Engineer: A proline followed by two glycines marks a loop in the site on our target, a DUF4440 domain-containing protein from Rhizobium.

The target sequence is: MTVEYELLEAERALYDAMVRKDIGALEGILHSDLIFVHSTALVEDRPAYLASVAANRYRYESIVPRPGGITRAYGDFALMSAEVDMNATLHVQVVLGWVREASRWLLVLRHAARIP

The starting antibody Fv is: VH: DVQLQESGPSLVKPSQTLSLTCSVTGDSISVKVLSWIRKFPGNRLEYMGFVRNSDRKFYNPSLKSRISITRDTSKNQYYLDLNSVTTEDTATYYCANDILDYWGQGTLVTVSA VL: DIVLTQSPATLSVTPGNSVSLSCRASQSITNALHWYQQKSHESPRLLIKYASTLESGIPSRFSGSGSGTDFTLSINSVETEDFGMYFCQQVYRPLTTFGGGTKLEIK

Predicted starting complex, target first:
């Protein structure tokens, strides 16, 4: 019950922080080992992604996961997979990887692939 | 294109189990998530839950102890079971896909003694 | 749960005039709001995705606006086929919820 709910809330918090370009919130969500793979195949680590957000490199209007996502928990590690609508018109398959440290879920992986 | 069609009894007695089938025809492989929604006589819509091809399920918490959504991949059919019904479960029941852009025709189920 | 409040409950209009229907969310949902039309004896039909994106095949007289908590569906020059129920839906959180609907009827 609570692990899946915690991960869904962490996902919502991540997407809200991305849309708001909230660096402080992102710093609390992103793990130091982050691998962030954009749908263009651009890969950023945590410092690079934070700098890109701060520089307004990415236009995030809305990020909404579709129903039917999958969550798999392995102790303090978890994977989430969902189809996501970004900015209403960009449809992507997203995989998120989370690690639990000090009772908080931190994002270690975000991988997006375009759905044609 | 894909077609969704609900079927089942139109009348169910209180305390019984309401059982409905959603049949998927046409481009059935494109339906990865099947949702159930109901519309009460006062026009209130309620999302009931879904099932995914990988047996991932979500149930509306208000229905969680009473609802079961299942599938039979060999028949391209999805099932809704709602047990212990009362007159408050009288509604038109719909099946739909993940983003609710494809809906079945709906089937009215009346719960009455 | 996120509550969507639609107003007015009923809206009477003479064909050819324009109308606006309101949907208010109990908390911010960004632009994660869809609009549906349901005519008598028909299933709901998706009109607008994500507050303002018109669904394919929907006439351009339909438009949507808003973000956060306040959303509007506008119908420019209402036609006789537009009468029926209109519902908003939030897709921001997993338990999707619907507004109570606005009935659009002929004046």
């Amino acid at each position: 019950m609570t692990v899946e709910y915690e991960l869904l809330e962490a996902e919502r918090a991540l997407y809200d922080a991305m849309v708001r370009k909230d660096i402080g919130a992102l710093e609390g969500i992103l793990h130091s080992d982050l691998i962030f793979v954009h749908s263009t195949a651009l890969v950023e680590d945590r410092p690079a992604y934070l700098a890109s957000v701060a520089a307004n490199r990415y236009r995030y209007e809305s990020i909404v996961p579709r129903p039917g996502g999958i969550t798999r928990a392995y102790g303090d590690f978890a994977l989430m997979s969902a189809e996501v609508d970004m900015n209403a018109t960009l449809h992507v398959q997203v995989v998120l990887g989370w690690v639990r440290e000090a009772s908080r879920w931190l994002l270690v992986l975000r991988h997006a692939a375009r759905i044609p | 294109d894909v077609q969704l069609q609900e079927s089942g009894p139109s009348l169910v007695k209180p305390s019984q189990t309401l059982s409905l089938t959603c049949s998927v025809t046409g481009d059935s492989i494109s339906v990865k998530v099947l949702s159930w929604i109901r519309k009460f006589p006062g026009n209130r819509l309620e999302y009931m839950g879904f099932v995914r091809n990988s047996d991932r399920k979500f149930y509306n918490p208000s229905l969680k102890s009473r609802i079961s959504i299942t599938r039979d991949t060999s028949k391209n059919q999805y099932y809704l079971d709602l047990n212990s019904v009362t007159t408050e479960d009288t509604a038109t029941y719909y099946c739909a896909n993940d983003i609710l852009d494809y809906w079945g025709q709906g089937t009215l189920v009346t719960v009455s003694a | 749960d996120i509550v969507l409040t639609q107003s007015p409950a009923t809206l009477s209009v003479t064909p050819g005039n324009s109308v606006s229907l309101s949907c208010r969310a109990s908390q911010s949902i960004t632009n994660a709001l869809h609009w549906y039309q349901q005519k008598s004896h028909e299933s709901p039909r998706l009109l607008i995705k994500y507050a303002s994106t018109l669904e394919s095949g929907i006439p351009s007289r339909f438009s949507g606006s808003g973000s956060g908590t306040d959303f509007t569906l506008s119908i420019n020059s209402v036609e006789t086929e537009d009468f029926g129920m209109y519902f908003c839906q939030q897709v921001y959180r997993p338990l999707t919820t619907f507004g109570g609907g606005t009935k659009l009827e002929i004046k």

How do they meet?

Analyst: Every structure and binding change here is a model's prediction, not an observation. Numbering is sequential along each chain; binder residues carry VH or VL, and the rest are the target's. VH covers the loop around Pro67, while VL spans the helix bearing Glu9, Arg12 and Asp16 and the strands bearing Val64 and Asp85.

Engineer: The start is our first parent. What does VH Ser54Pro do, where the serine has no steady contact?

Analyst: Predicted binding is unchanged, so the parent stays. Proline finds no lasting contact either, which probably explains the indifference.

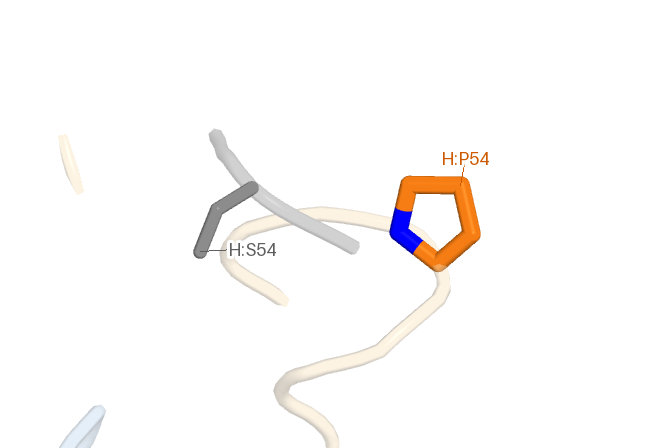
VH Ser54Pro, old side chain gray and new orange, with no target residue (blue in other close-ups) near enough to draw. Each close-up shows one of several predicted models, with close polar atoms joined by dashes; the text goes by what most predictions agree on, which may be fewer bonds.

Engineer: VL Tyr92 lies against Arg12 and Asp16, hydrogen-bonding to Asp16 and, through its backbone, to Arg12. What about VL Tyr92Asp?

Analyst: The predicted effect is strongly negative, and no reliable pose emerges. Aspartate removes the ring and probably brings a repelling charge near Asp16.

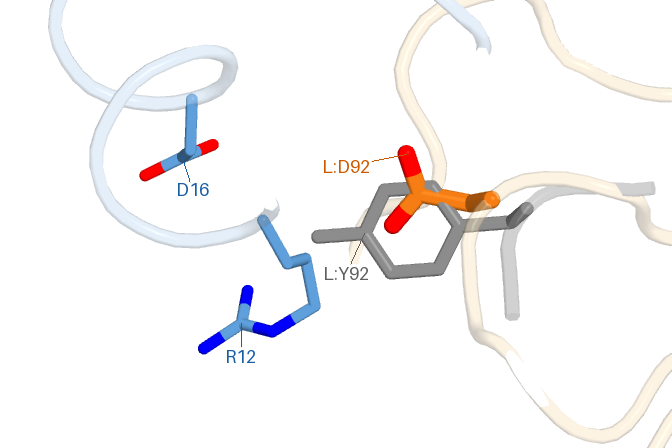
VL Tyr92Asp with Arg12 and Asp16.

Engineer: And VL Tyr50Leu? That tyrosine covers Val64, Asp85 and Ala88 and hydrogen-bonds to Asp85.

Analyst: Predicted binding is unchanged, and the parent stands. Leucine covers the same residues without the hydrogen bond, while VL Ala32 settles against Val64. Packing seems to matter more here than the hydroxyl.

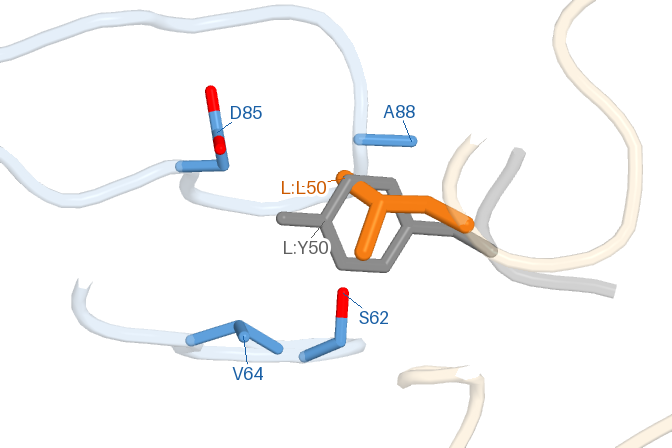
VL Tyr50Leu with Val64, Asp85 and Ala88.

Engineer: One candidate combines VH Ser54Thr, VL Thr30Ser and VL Arg93Thr. In the parent, the serine has no steady partner, the threonine grazes Asp16 and Ser62, and the arginine salt-bridges Glu9.

Analyst: Predicted binding is greatly reduced, with no dependable placement. Losing the salt bridge is a plausible cause, though no change is isolated.

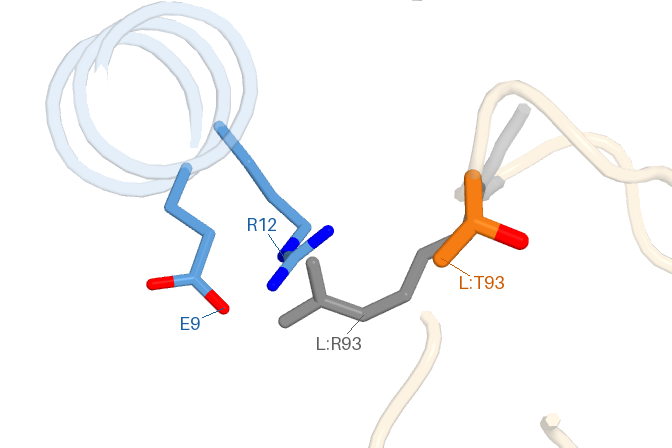
VL Arg93Thr with Glu9 and Arg12.

Engineer: What about VL Pro94Tyr, where the proline makes no lasting contact?

Analyst: The modelled interface improves greatly, and this becomes the parent. Tyrosine lies among Leu8, Glu11, Pro65, Arg66 and Pro67 and hydrogen-bonds to Glu11. VH Phe58 also gains contact with Leu8. The ring probably fills unused space between the target's helix and loop.

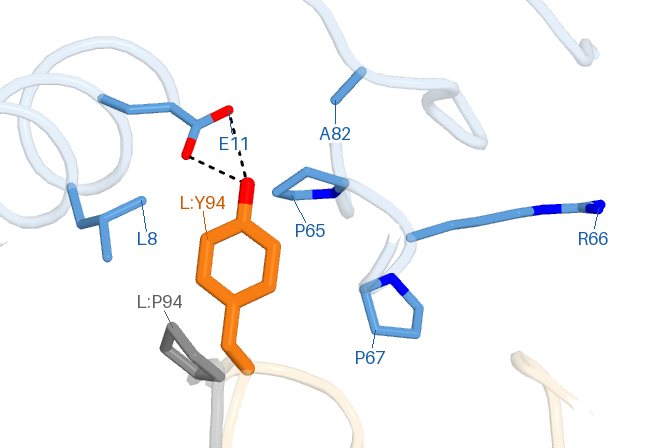
VL Pro94Tyr with Leu8, Glu11, Pro65, Arg66 and Pro67.

Engineer: Take VH Arg56His, VH Phe58Leu and VL Tyr94Ile. The arginine salt-bridges Glu4, the phenylalanine touches Leu8, and the tyrosine spans helix and loop.

Analyst: The predicted effect is neutral, so the parent is kept. Isoleucine touches only Pro65, but histidine hydrogen-bonds to Glu4 and meets Ile70 and Thr71, while leucine rests on Glu4, Tyr5 and Leu8. Gains in VH may offset losses in VL.

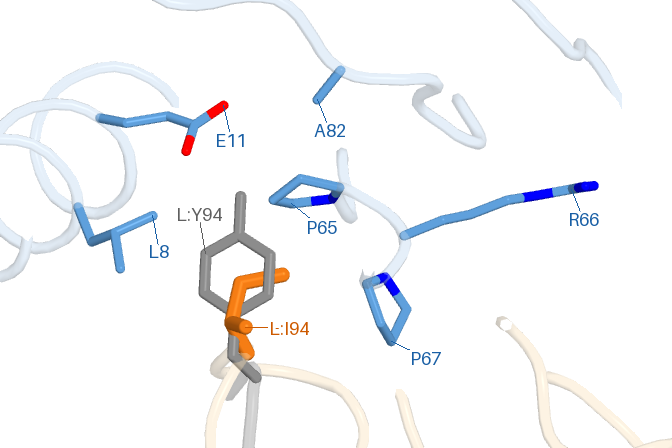
VL Tyr94Ile with Leu8, Glu11 and Pro65.

Engineer: How do VL Thr30Asp, VL Asn31Leu and VL Tyr92Lys fare? The threonine brushes Val19, Glu61 and Ser62, the asparagine hydrogen-bonds to Ser62, and the tyrosine holds Arg12 and Asp16.

Analyst: Predicted binding is reduced. Lysine salt-bridges Asp16, but the new aspartate puts a like charge near that same residue. Leucine touches Glu61 and Ser62 without hydrogen bonding. Repulsion, lost hydrogen bonds and the missing ring could each contribute.

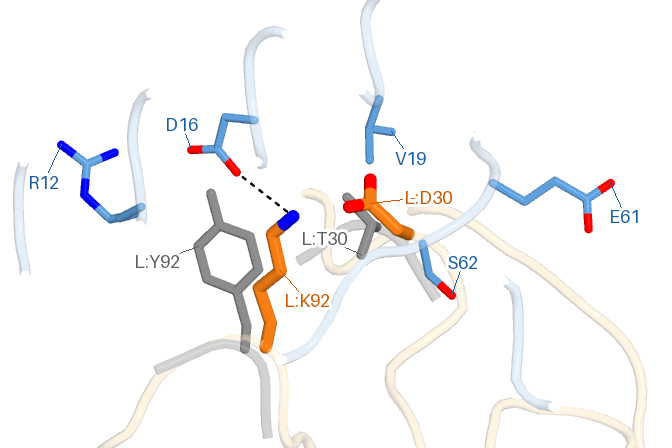
VL Thr30Asp and VL Tyr92Lys with Arg12, Asp16 and Ser62.

Engineer: Consider VH Arg52Tyr, VH Arg56Tyr and VL Tyr94Asn. Both arginines salt-bridge Glu4, VH Arg52 also hydrogen-bonds to the backbone of Pro67 and Gly68, and VL Tyr94 bonds to Glu11.

Analyst: The modelled interface deteriorates sharply, leaving no trustworthy pose. Removing both charges near Glu4 while shrinking VL Tyr94 probably costs too much, but the effects cannot be separated.

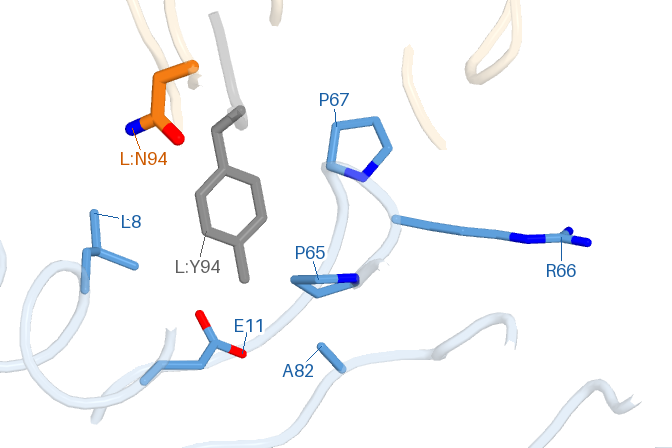
VL Tyr94Asn with Leu8, Glu11 and Pro67.

Engineer: What of VH Phe50Glu, VL Asn31Arg and VL Tyr94Val? The phenylalanine rests on Pro67, the asparagine bonds to Ser62, and the tyrosine lies between Leu8 and the loop.

Analyst: This candidate's predicted effect is strongly negative, and its position is uncertain. A charge against the nonpolar Pro67 ring may be costly, as may either VL change.

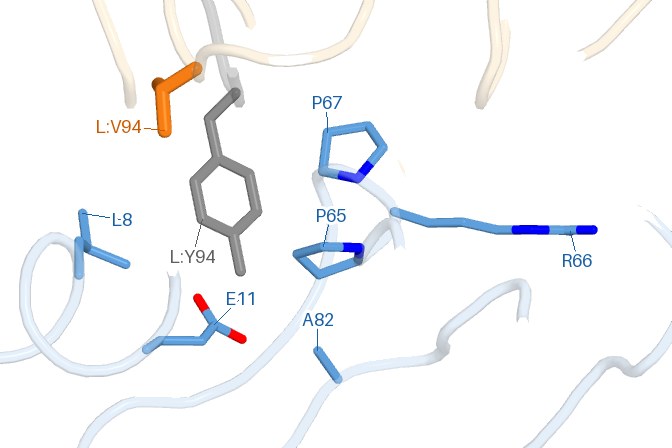
VL Tyr94Val with Leu8, Pro65 and Pro67.

Engineer: And VL Tyr50Trp alone, replacing the tyrosine over Val64, Asp85 and Ala88?

Analyst: Predicted binding is greatly reduced. Tryptophan touches the same residues and loses the Asp85 hydrogen bond. Leucine loses that bond without penalty, so the contacts don't explain this; the larger ring may fit poorly.

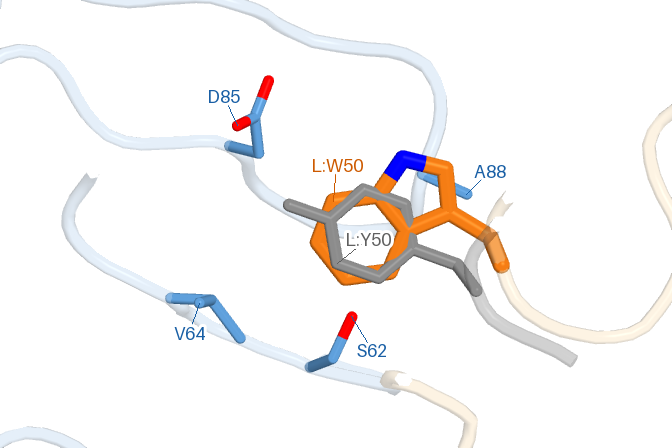
VL Tyr50Trp with Val64, Asp85 and Ala88.

Engineer: Take VL Asn31Thr, VL Ala32Thr and VL Thr53Ile. The asparagine bonds to Ser62, while the alanine skims Val64 and the threonine skims Ala88.

Analyst: The modelled interface deteriorates severely, with no settled pose. The new branched threonines might disturb the Ser62 bond or crowd Val64, though no single change can be blamed.

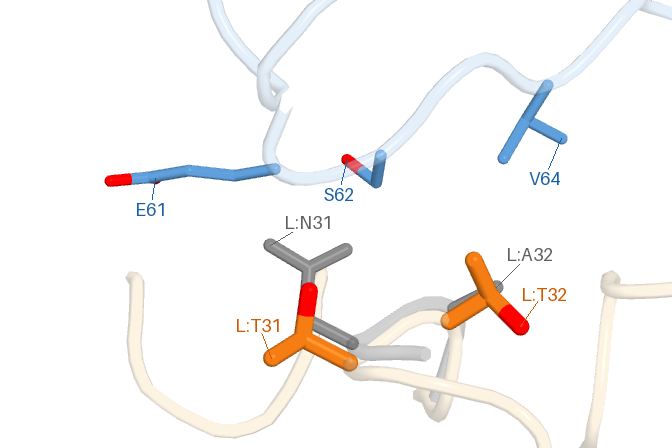
VL Asn31Thr and VL Ala32Thr with Glu61, Ser62 and Val64.

Engineer: How about VH Arg52Lys, VH Ile99Arg and VL Tyr94Trp? The arginine holds Glu4 and the loop backbone, the isoleucine leans on Arg66, and the tyrosine bonds to Glu11.

Analyst: The predicted effect is strongly negative, and no clear arrangement emerges. The new arginine may repel Arg66, lysine may miss the backbone bonds, and tryptophan may be too large.

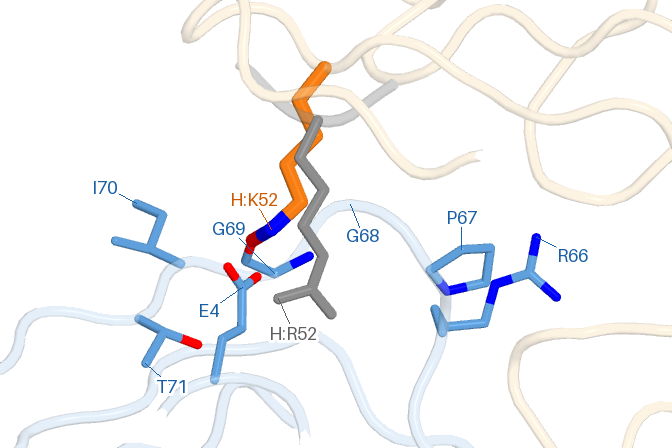
VH Arg52Lys with Glu4, Pro67, Gly68 and Gly69.

Engineer: What does VH Arg52His do alone, given the arginine's contacts with Glu4, Pro67, Gly68 and Gly69?

Analyst: Predicted binding is much reduced. Histidine keeps the Gly68 backbone bond but loses the other partners. Arginine's reach and charge likely suit this spot, where glycines leave the backbone accessible near an acidic side chain.

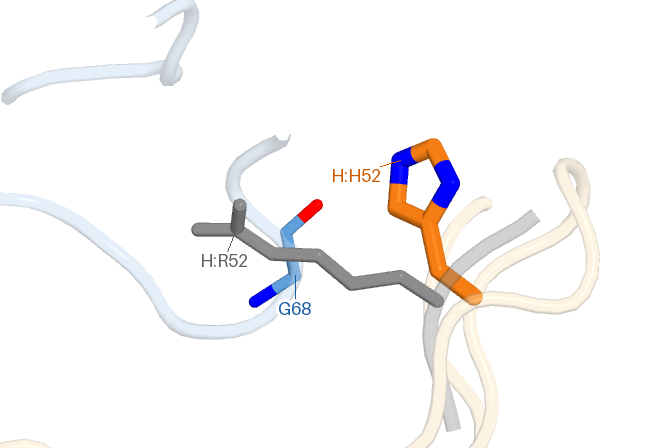
VH Arg52His with Gly68.

Engineer: Consider VH Ile99Met, VL Thr30Ser and VL Arg93Lys. The isoleucine touches Arg66, the threonine grazes Val19, Glu61 and Ser62, and the arginine pairs with Glu9.

Analyst: The modelled interface deteriorates greatly, with no reliable pose to explain why. These changes preserve charge, so side-chain shape probably matters somewhere among them.

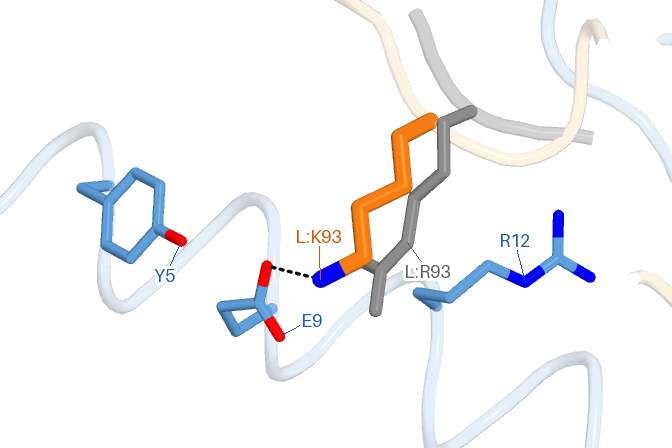
VL Arg93Lys with Tyr5, Glu9 and Arg12.

Engineer: And VL Arg93Tyr alone, replacing that Glu9 salt bridge?

Analyst: The predicted effect is negative. Tyrosine lies against Glu9 and hydrogen-bonds to it, while VH Arg52 loses its Pro67 bond. In this parent, a neutral contact apparently doesn't repay those losses.

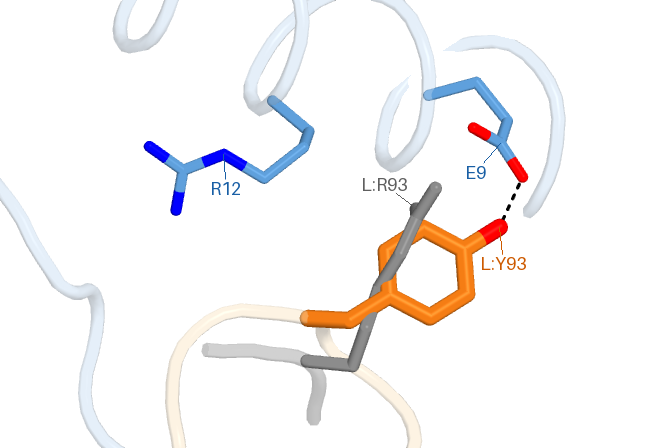
VL Arg93Tyr with Glu9 and Arg12.

Engineer: One candidate combines VH Phe50Tyr, VL Thr53Ile and VL Arg93Tyr. The phenylalanine rests on Pro67, the threonine brushes Ala88, and the arginine pairs with Glu9.

Analyst: Predicted binding is improved, and all three changes enter the parent. VH Tyr50 covers Pro67 and Gly68 and hydrogen-bonds to the Gly68 backbone. VL Tyr93 bonds to Glu9 and also reaches Arg12, while VL Ile53 only skims Ala88 and Thr89. Since VL Arg93Tyr alone is unfavorable, the added backbone bond is a plausible contributor, but it isn't isolated.

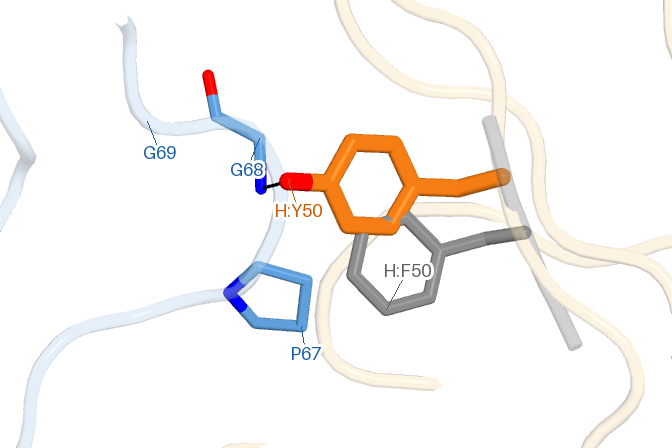
VH Phe50Tyr with Pro67, Gly68 and Gly69.

Engineer: What about VH Ser54Asp, VH Lys57Thr and VL Thr30Tyr? The serine has no steady partner, the lysine grazes Glu4, and the threonine brushes Val19, Glu61 and Ser62.

Analyst: The predicted effect is positive, and all three are kept. VL Tyr30 lies against Asp16 and Val19 and hydrogen-bonds to Asp16. VH Asp54 lightly touches Ile70 and Arg72, and VH Thr57 grazes Glu4. Fuller coverage of the helix may explain the gain, though the VH changes could contribute.

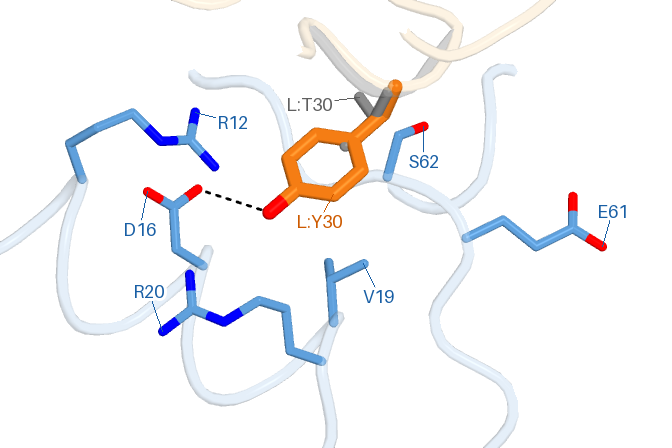
VL Thr30Tyr with Asp16 and Val19.

Engineer: Which design is best overall?

Analyst: That last candidate, whose predicted binding is greatly improved over the start. It carries VH Phe50Tyr, VH Ser54Asp, VH Lys57Thr, VL Thr30Tyr, VL Thr53Ile, VL Arg93Tyr and VL Pro94Tyr.

Its sequence is: VH: DVQLQESGPSLVKPSQTLSLTCSVTGDSISVKVLSWIRKFPGNRLEYMGYVRNDDRTFYNPSLKSRISITRDTSKNQYYLDLNSVTTEDTATYYCANDILDYWGQGTLVTVSA VL: DIVLTQSPATLSVTPGNSVSLSCRASQSIYNALHWYQQKSHESPRLLIKYASILESGIPSRFSGSGSGTDFTLSINSVETEDFGMYFCQQVYYYLTTFGGGTKLEIK

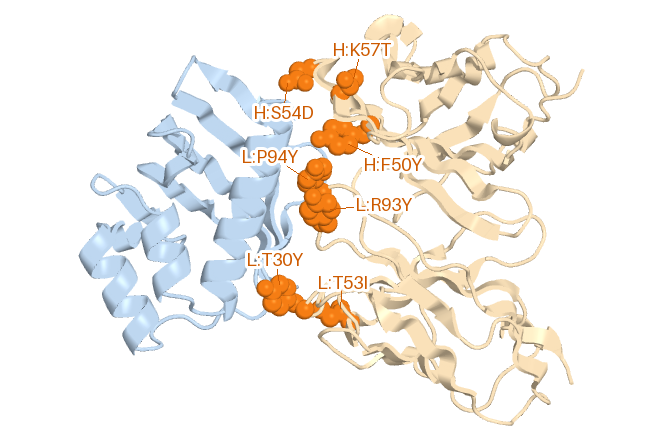
The final complex, target pale blue and binder pale orange, with side chains that differ from the start as orange spheres.

Engineer: So what does this target want from a binder?

Analyst: The predictions favor tyrosines along the helix, combining packing with hydrogen bonds to acidic residues. The clearest case is VL Tyr94, which in the final model meets Tyr5, Leu8 and Glu9, bonding to Glu9 rather than Glu11. VL Tyr92 and VL Tyr30 engage Asp16, while VL Tyr93 is favored only in combination.

At the Pro67 loop, they favor side chains that donate hydrogen bonds to the backbone, namely VH Arg52 and probably VH Tyr50. Nearby, VH Ile99 rests on Arg66 and VH Lys32 pairs with Glu83. Over Val64, tyrosine or leucine serves at VL position 50.

They argue against tryptophan there, aspartate at VL position 92 and histidine at VH position 52. Less certainly, since those changes come in groups, they disfavor an acid against Pro67 and a positive charge beside Arg66.